Nanobody mutations and their predicted effects on binding to a hydrogenase

The target is a hydrogenase from Enterobacteriaceae: MTISPKNPVCPLANKGFLITDAQTLPSLINAHPTLLVLLQSDPNKHPEVADSWIIIPEILKQFPATSYTAAFADSEQSELIAREYRILKYPALLFFRQSRFVGSLAGLYSWQEYSTRVAALLTTPGYRQDIPVITQ

The starting binder is this nanobody, numbered sequentially along its chain: EVKLVESGGGLVQPGGSLRLSCAASGFSASFFKTGWYRQTPGKQRDLVADINFFAKTNYGDSVKGRFTISRDNTKNTVYLQMNSLKPEDTAVYYCAAHRLSRSRIKYWGQGTQVTVSS

Computed backbone of the complex, before any changes:
Amino acid sequence: MTISPKNPVCPLANKGFLITDAQTLPSLINAHPTLLVLLQSDPNKHPEVADSWIIIPEILKQFPATSYTAAFADSEQSELIAREYRILKYPALLFFRQSRFVGSLAGLYSWQEYSTRVAALLTTPGYRQDIPVITQ
Amino acid sequence: EVKLVESGGGLVQPGGSLRLSCAASGFSASFFKTGWYRQTPGKQRDLVADINFFAKTNYGDSVKGRFTISRDNTKNTVYLQMNSLKPEDTAVYYCAAHRLSRSRIKYWGQGTQVTVSS
């Protein structure tokens, strides 16, 4: 190895993840029955972001590839999306089912906890995340 | 900050057993690839065993079947069970760790001496 990596490059597009941004995300949500989106901070400033590039694909291998679509956004677009969904920690996984936001996993979790939480979010019905207007 | 503290080294006869412990602080050992390297005077540090985030283990060829690495996440400690010890296992054993996304070891313990002699 000649030089330590100073500008880590996200490899997820080569691992079957779609690229999205704040403008294209609504279309992606509507086009896919089950969508998960990885949001990330700047990997140069936050080395845990690069860990997620290894962890998340490995966790997803535990589930049938036909049961989800995976996407990611770069750090600038992640910040725009995070603002809309009130995400305060990176890396974060956002889950959409039947065109509705069903939940998120913000921060890093153990392998067992990721496996459990991802499984739950991939099976959560989409309409159950809506809070009826009458609750306000 | 990050700290790795080894224990369990000592003098043992050939055929004997030892259990090394590596207590980690300043990070969770479960988020790192953590393992053991050994060094004899004048030689490079050689991989003995490691265990990663996914609990996958890797062993050096000379210790396969005799040594077992494990991790206790509640104690943030990685263990090396060394059985059927041979004189050639005599070395300083170092605990080492690096991020899953990095290939170079960034943290080393101080080392613990294992001596196998009759």
């Amino acid at each position: 190895m000649t030089i330590s990596p100073k500008n880590p490059v996200c490899p997820l597009a080569n691992k079957g993840f779609l690229i999205t941004d704040a403008q294209t995300l609504p279309s992606l949500i509507n086009a896919h029955p089950t969508l998960l989106v990885l949001l990330q901070s700047d990997p140069n400033k936050h080395p845990e972001v690069a860990d997620s590039w290894i962890i998340i694909p490995e966790i997803l291998k535990q589930f049938p590839a036909t049961s989800y679509t995976a996407a990611f956004a770069d750090s600038e677009q992640s910040e725009l999306i995070a603002r809309e969904y009130r995400i305060l920690k990176y890396p974060a996984l956002l889950f959409f089912r039947q065109s509705r936001f069903v939940g998120s996993l913000a921060g890093l979790y153990s392998w067992q906890e990721y496996s459990t939480r991802v499984a739950a979010l991939l099976t959560t019905p989409g309409y159950r995340q809506d809070i009826p207007v009458i609750t306000q | 900050e990050v700290k790795l503290v080894e224990s369990g080294g000592g003098l043992v006869q050939p055929g004997g057993s030892l259990r090394l412990s590596c207590a980690a602080s300043g990070f969770s050992a479960s988020f790192f690839k953590t393992g053991w390297y050994r060094q004899t005077p004048g030689k490079q540090r050689d991989l003995v065993a490691d265990i990663n985030f996914f609990a996958k283990t890797n062993y050096g060829d000379s210790v396969k079947g005799r040594f077992t690495i494990s991790r206790d996440n509640t104690k943030n400690t990685v263990y090396l069970q060394m059985n059927s010890l041979k004189p050639e296992d005599t070395a300083v054993y170092y605990c080492a760790a690096h991020r899953l996304s990095r290939s170079r070891i960034k943290y080393w313990g101080q080392g613990t001496q294992v001596t196998v002699s009759s």

All structures and binding effects described here come from computed predictions rather than measurements.

1. The binder's F54, in CDR2, rests against target residues I54, I55, E58 and W111. Does predicted binding drop with F54E? Yes, it drops, and the starting design stays. The variant has no reliable modelled position on the target. Glutamate probably suits this site poorly because it brings a negative charge among greasy side chains and next to the target's acidic E58.

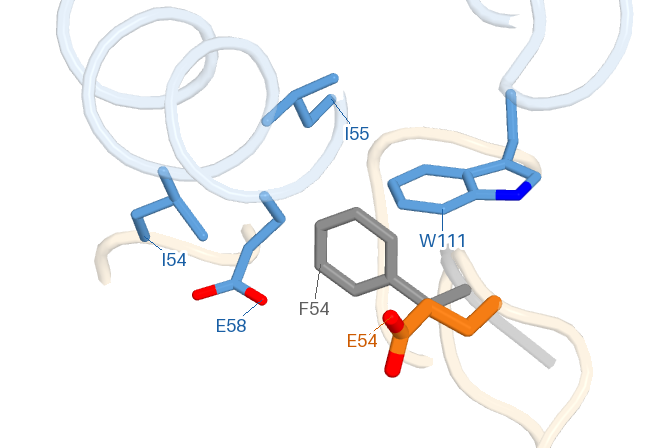
F54E with target residues I54, I55, E58 and W111, showing the old side chain in gray, the new one in orange and the target's residues in blue. Each close-up shows one of several predicted models, with close polar atoms joined by dashes; only those that persist from model to model count as bonds in the text.

2. In the binder's CDR3, R99 touches target P47 and E48 and forms a salt bridge with D51, while R104 has no stable contact. Is predicted binding worse or better with R99K/R104S? Worse, so neither mutation is kept. No dependable complex emerges. Lysine keeps the charge but may meet target D51 less well than arginine's broad tip, although the effects of the two mutations cannot be separated.

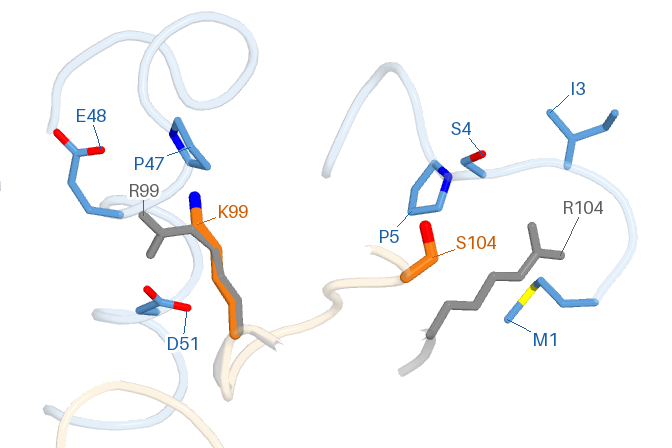
R99K/R104S laid onto the earlier design's pose, with target residues including P47, E48 and D51.

3. The binder's S101, in CDR3, touches target A50 and hydrogen-bonds to D51 through both backbone and side chain. Is the nanobody predicted to bind better with S101Y? Yes, better, making this the best design so far. Tyrosine keeps the backbone bond and the A50 contact, and also reaches target P8, W53 and I54. The wider nonpolar contact plausibly outweighs the lost side-chain hydrogen bond.

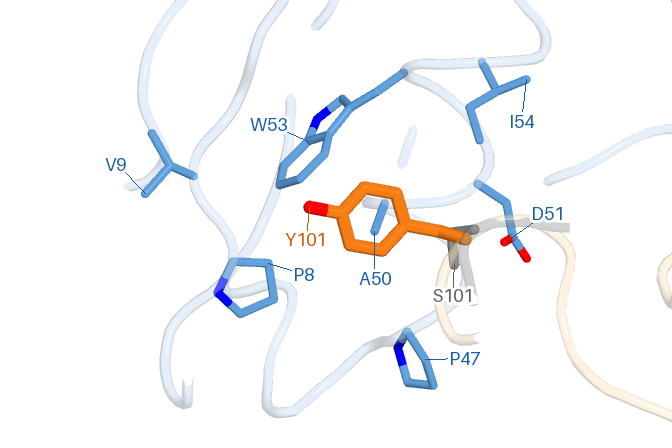
S101Y with target residues including P8, A50, D51, W53 and I54.

4. F54W enlarges the binder's ring that lies against target I54, I55, E58 and W111. Does predicted binding fall relative to the S101Y design? Yes, it falls sharply, and phenylalanine stays. The variant cannot be placed on the target with confidence. Tryptophan is also aromatic and hydrophobic, so its size or shape is the likely difficulty.

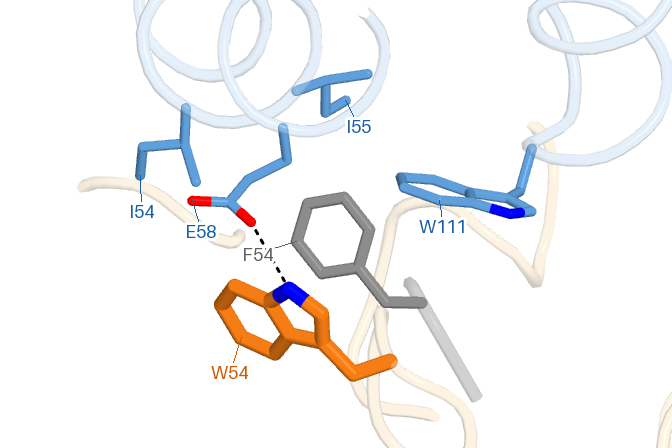
F54W beside target residues I54, I55, E58 and W111.

5. The binder's R102, in CDR3, only grazes target N44. Is computed binding worse or better with R102V? Worse, so arginine remains. The modelled complex is uncertain, and so faint an original contact does not explain the loss. One possibility is that valine, which branches close to the backbone, alters the shape of the loop.

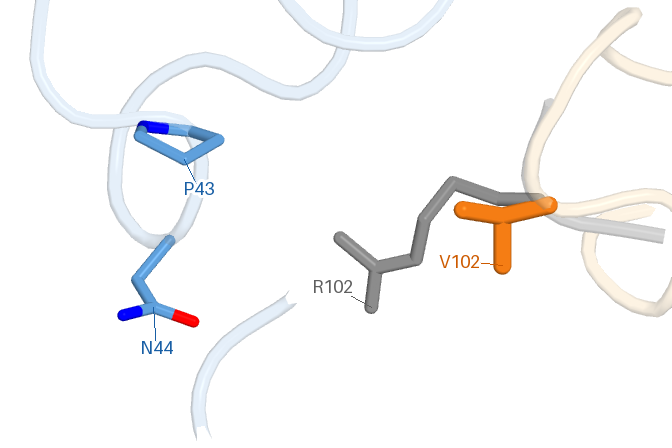
R102V near target residues P43 and N44.

6. The binder's F54 sits against target I54, I55, E58 and W111, while its Y101 touches P8, A50, W53 and I54 and bonds to D51 through the backbone. Is binding expected to improve with F54Y/Y101W? No, it is predicted to be far worse, and both mutations are discarded. There is no trustworthy arrangement from which to read new contacts. Both side chains grow, so crowding is plausible, but neither can be singled out.

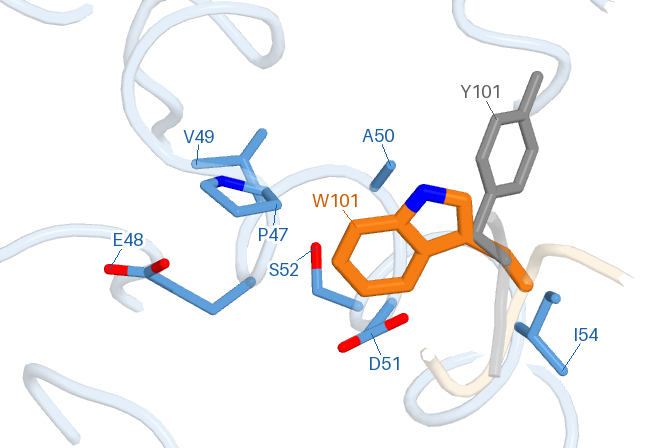
Y101W laid onto the earlier design's pose, with target residues including A50, D51 and I54.

7. The binder's L100, in CDR3, lies against target D51 and I55, and its backbone hydrogen-bonds to D51. Does predicted binding drop with L100S? Yes, steeply, so leucine is retained. The variant settles into no convincing position. Serine could in principle make the same backbone bond, which suggests that the missing piece is leucine's hydrophobic bulk against the target helix.

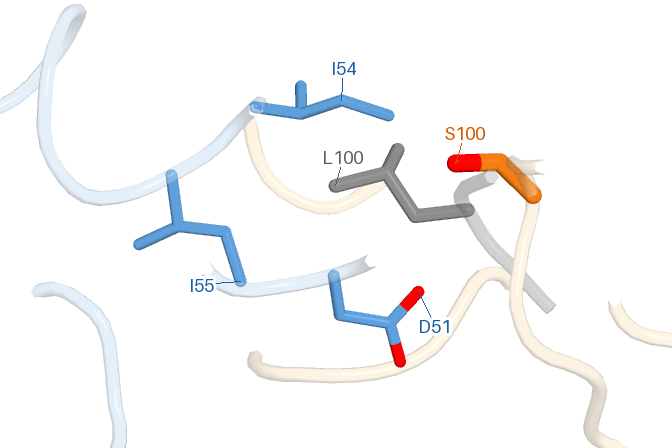
L100S with target residues D51, I54 and I55.

8. In the best design so far, R99 touches target P47 and pairs its charge with D51. Is modelled binding worse or better with R99M? Far worse, and the mutation is dropped. Its contacts cannot be read reliably. Methionine is long but neutral, so losing the salt bridge is the likely cost. Round 2 hints that charge alone may not suffice either, though a second mutation clouds that comparison.

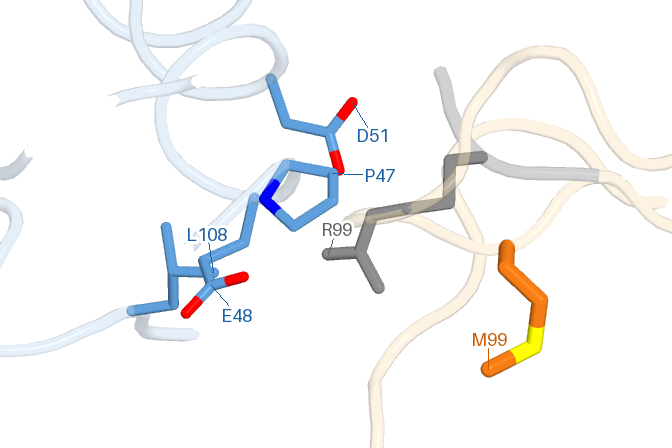
R99M with target residues P47, E48, D51 and L108.

9. The binder's S28, in CDR1, makes no lasting contact with the target. Is the nanobody predicted to bind better with S28T? Yes, better, and the best design so far becomes S28T/S101Y. Threonine adds a methyl group but makes no lasting contact either, so the contacts leave this gain unexplained.

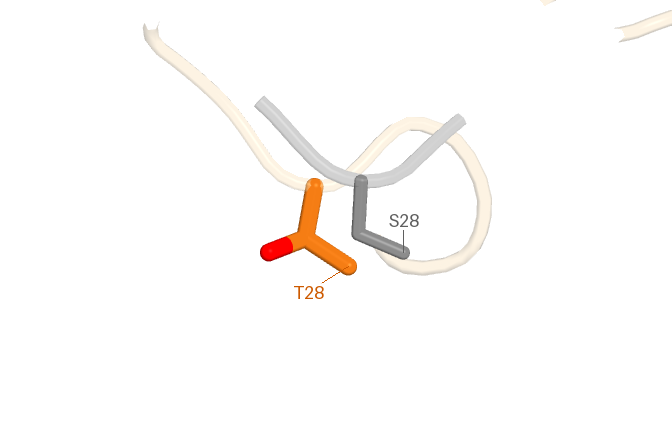
S28T, with no target residue close enough to be drawn.

10. F54W/Y101M changes the binder's ring against target I54, I55, E58 and W111, along with the tyrosine that now touches target A50, W53 and I54 and bonds to D51 through its backbone. Does predicted binding drop? Yes, by a wide margin, and neither mutation carries forward. No credible complex is found. F54W alone causes a large loss in round 4 and could account for this one, so little can be learned about methionine at binder position 101.

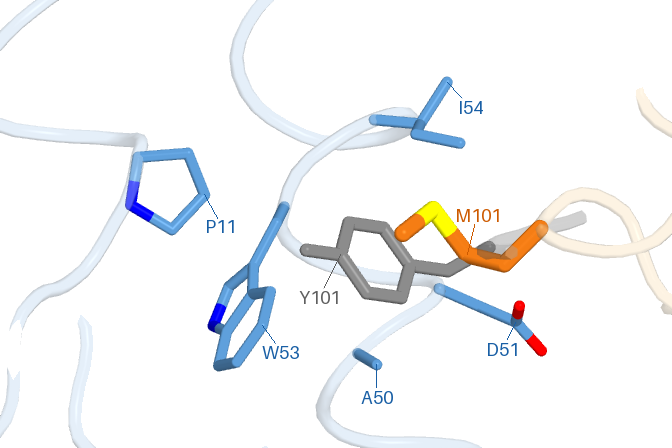
Y101M with target residues P11, A50, D51, W53 and I54.

11. The binder's K33, in CDR1, has no consistent partner on the target. Is predicted binding worse or better with K33V? Better, so S28T/K33V/S101Y is the best design so far. Valine finds no partner either, and the binder's R99 loses a packing contact with target D51. These contacts do not account for the improvement, although replacing a flexible, charged side chain might help the neighboring loops indirectly.

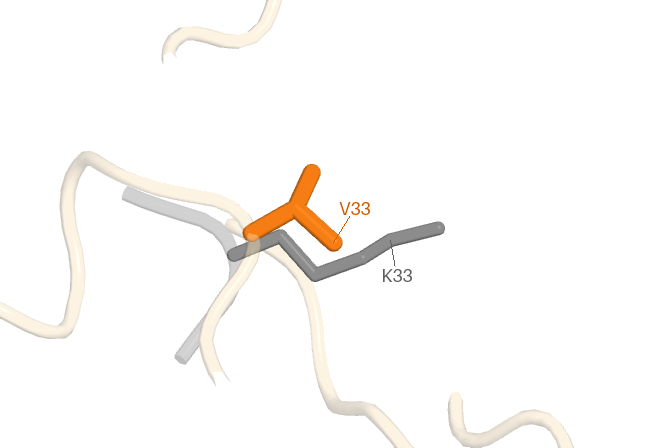
K33V, with no target residue near enough to show.

12. The binder's S103, in CDR3, does not steadily engage the target. Does computed binding improve with S103P? No, it is about the same, and serine stays. Proline makes no steady contact of its own, while the binder's Y101 picks up target P8 and its L100 stops pressing against target D51. The loop appears to tolerate a more rigid residue here without benefiting.

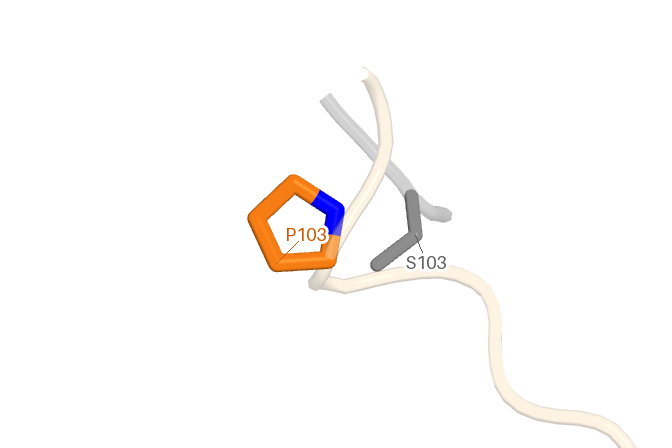
S103P, with no target residue within drawing distance.

13. The binder's F54 meets target I54, I55, E58 and W111, and its L100 lies against D51, I54 and I55 with a backbone bond to D51. Does predicted binding drop with F54R/L100I? Yes, heavily, and the pair is set aside. R54 forms a salt bridge with target E58 and still touches W111, but leaves both isoleucines. I100 keeps target I54 and I55 but loses D51. Elsewhere, the binder's F53 loses target Y109, S110 and Y114, while its Y101 gains P8. The new salt bridge apparently cannot make up for these losses, though either mutation could be responsible.

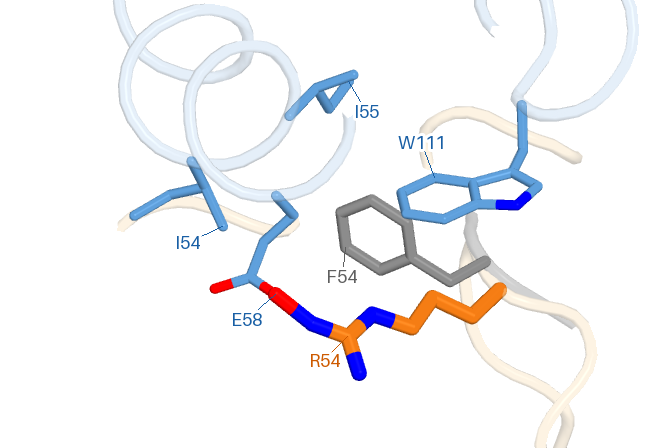
F54R with target residues I54, I55, E58 and W111.

14. The binder's F53, in CDR2, touches target I55, Y109, S110, W111 and Y114, while its Y101 touches A50, W53 and I54 and bonds to D51 through the backbone. Is predicted binding worse or better with F53Y/Y101S? Better, and both mutations carry forward. Y53 gives up target Y114 but hydrogen-bonds to the backbone of Y109, S110 and W111. The restored S101 loses target W53 and I54 and regains its side-chain bond to D51. The binder's F31 also gains target S110 and its R99 gains E48, while its L100 loses packing against D51. The added hydrogen bonds may explain the gain, but neither mutation is tested alone on this design, so the result does not overturn round 3's preference for Y101.

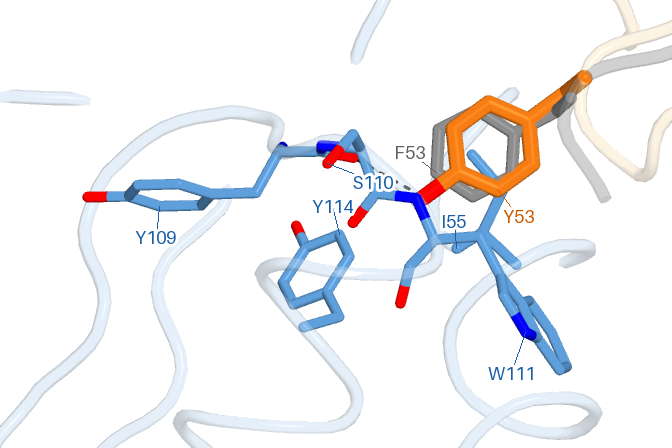
F53Y with target residues I55, Y109, S110, W111 and Y114.

15. With Y53 now beside it, the binder's F54 still contacts target I54, I55, E58 and W111. Does predicted binding drop with F54W in this setting? Yes, it drops a long way, and phenylalanine is kept. Tryptophan holds on to target I54, E58 and W111 but loses I55, and the binder's F31 loses target S110. The larger ring probably cannot sit as snugly, in line with round 4.

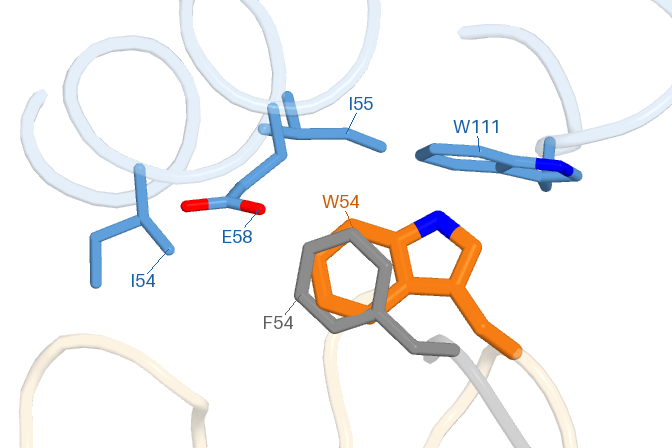
F54W among target residues I54, I55, E58 and W111.

16. The binder's Y53 rests on target I55, Y109, S110 and W111 and hydrogen-bonds to the backbone from Y109 to W111. Is the nanobody predicted to bind better with Y53D? No, far worse, so tyrosine stays. The variant has no well-defined position on the target. Aspartate is probably too short and too polar to replace the ring, and when charged it cannot donate a hydrogen bond as tyrosine's hydroxyl can.

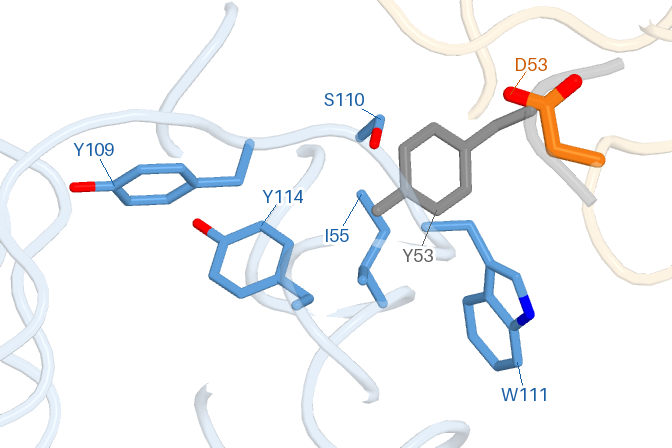
Y53D with target residues I55, Y109, S110, W111 and Y114.

The best design overall is S28T/K33V/F53Y, which has a confidently modelled interface and is predicted to bind far better than the start. Its sequence is: EVKLVESGGGLVQPGGSLRLSCAASGFTASFFVTGWYRQTPGKQRDLVADINYFAKTNYGDSVKGRFTISRDNTKNTVYLQMNSLKPEDTAVYYCAAHRLSRSRIKYWGQGTQVTVSS

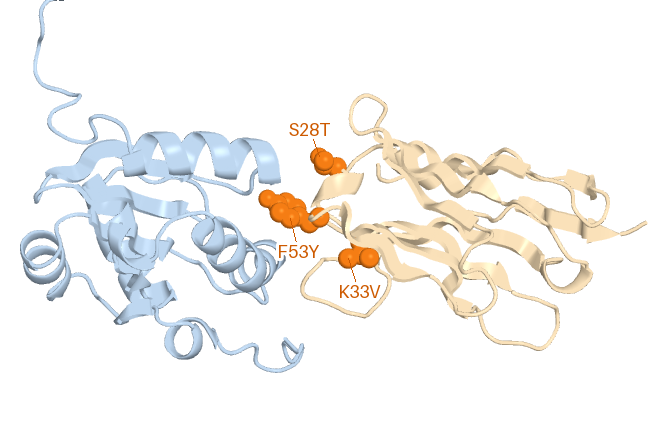
The whole final complex, with the target in pale blue, the binder in pale orange and the side chains changed by S28T/K33V/F53Y as orange spheres.

What does this target want from a binder? The predictions favor hydrophobic side chains of the proper size over its helical residues I54, I55 and W111. At binder position 54 that means phenylalanine: glutamate and tryptophan each do worse alone, as do tyrosine and arginine in double mutants. Leucine at binder position 100 covers the same isoleucines. Binder position 53 suits an aromatic ring, and the best design's tyrosine also bonds to the target backbone from Y109 to W111, while the binder's F31 lies along target L108, Y109 and S110.

The main polar anchor appears to be target D51, which pairs with the binder's R99 and hydrogen-bonds to its residue 101. That position can hold serine, which adds a side-chain bond, or tyrosine, which adds nonpolar contact. The predictions also favor T28, V33 and R102 in the binder, for reasons the contacts do not reveal. They argue against a charged or larger residue at binder position 54, a short acidic one at 53, a small polar one at 100, and removing the positive charge at 99.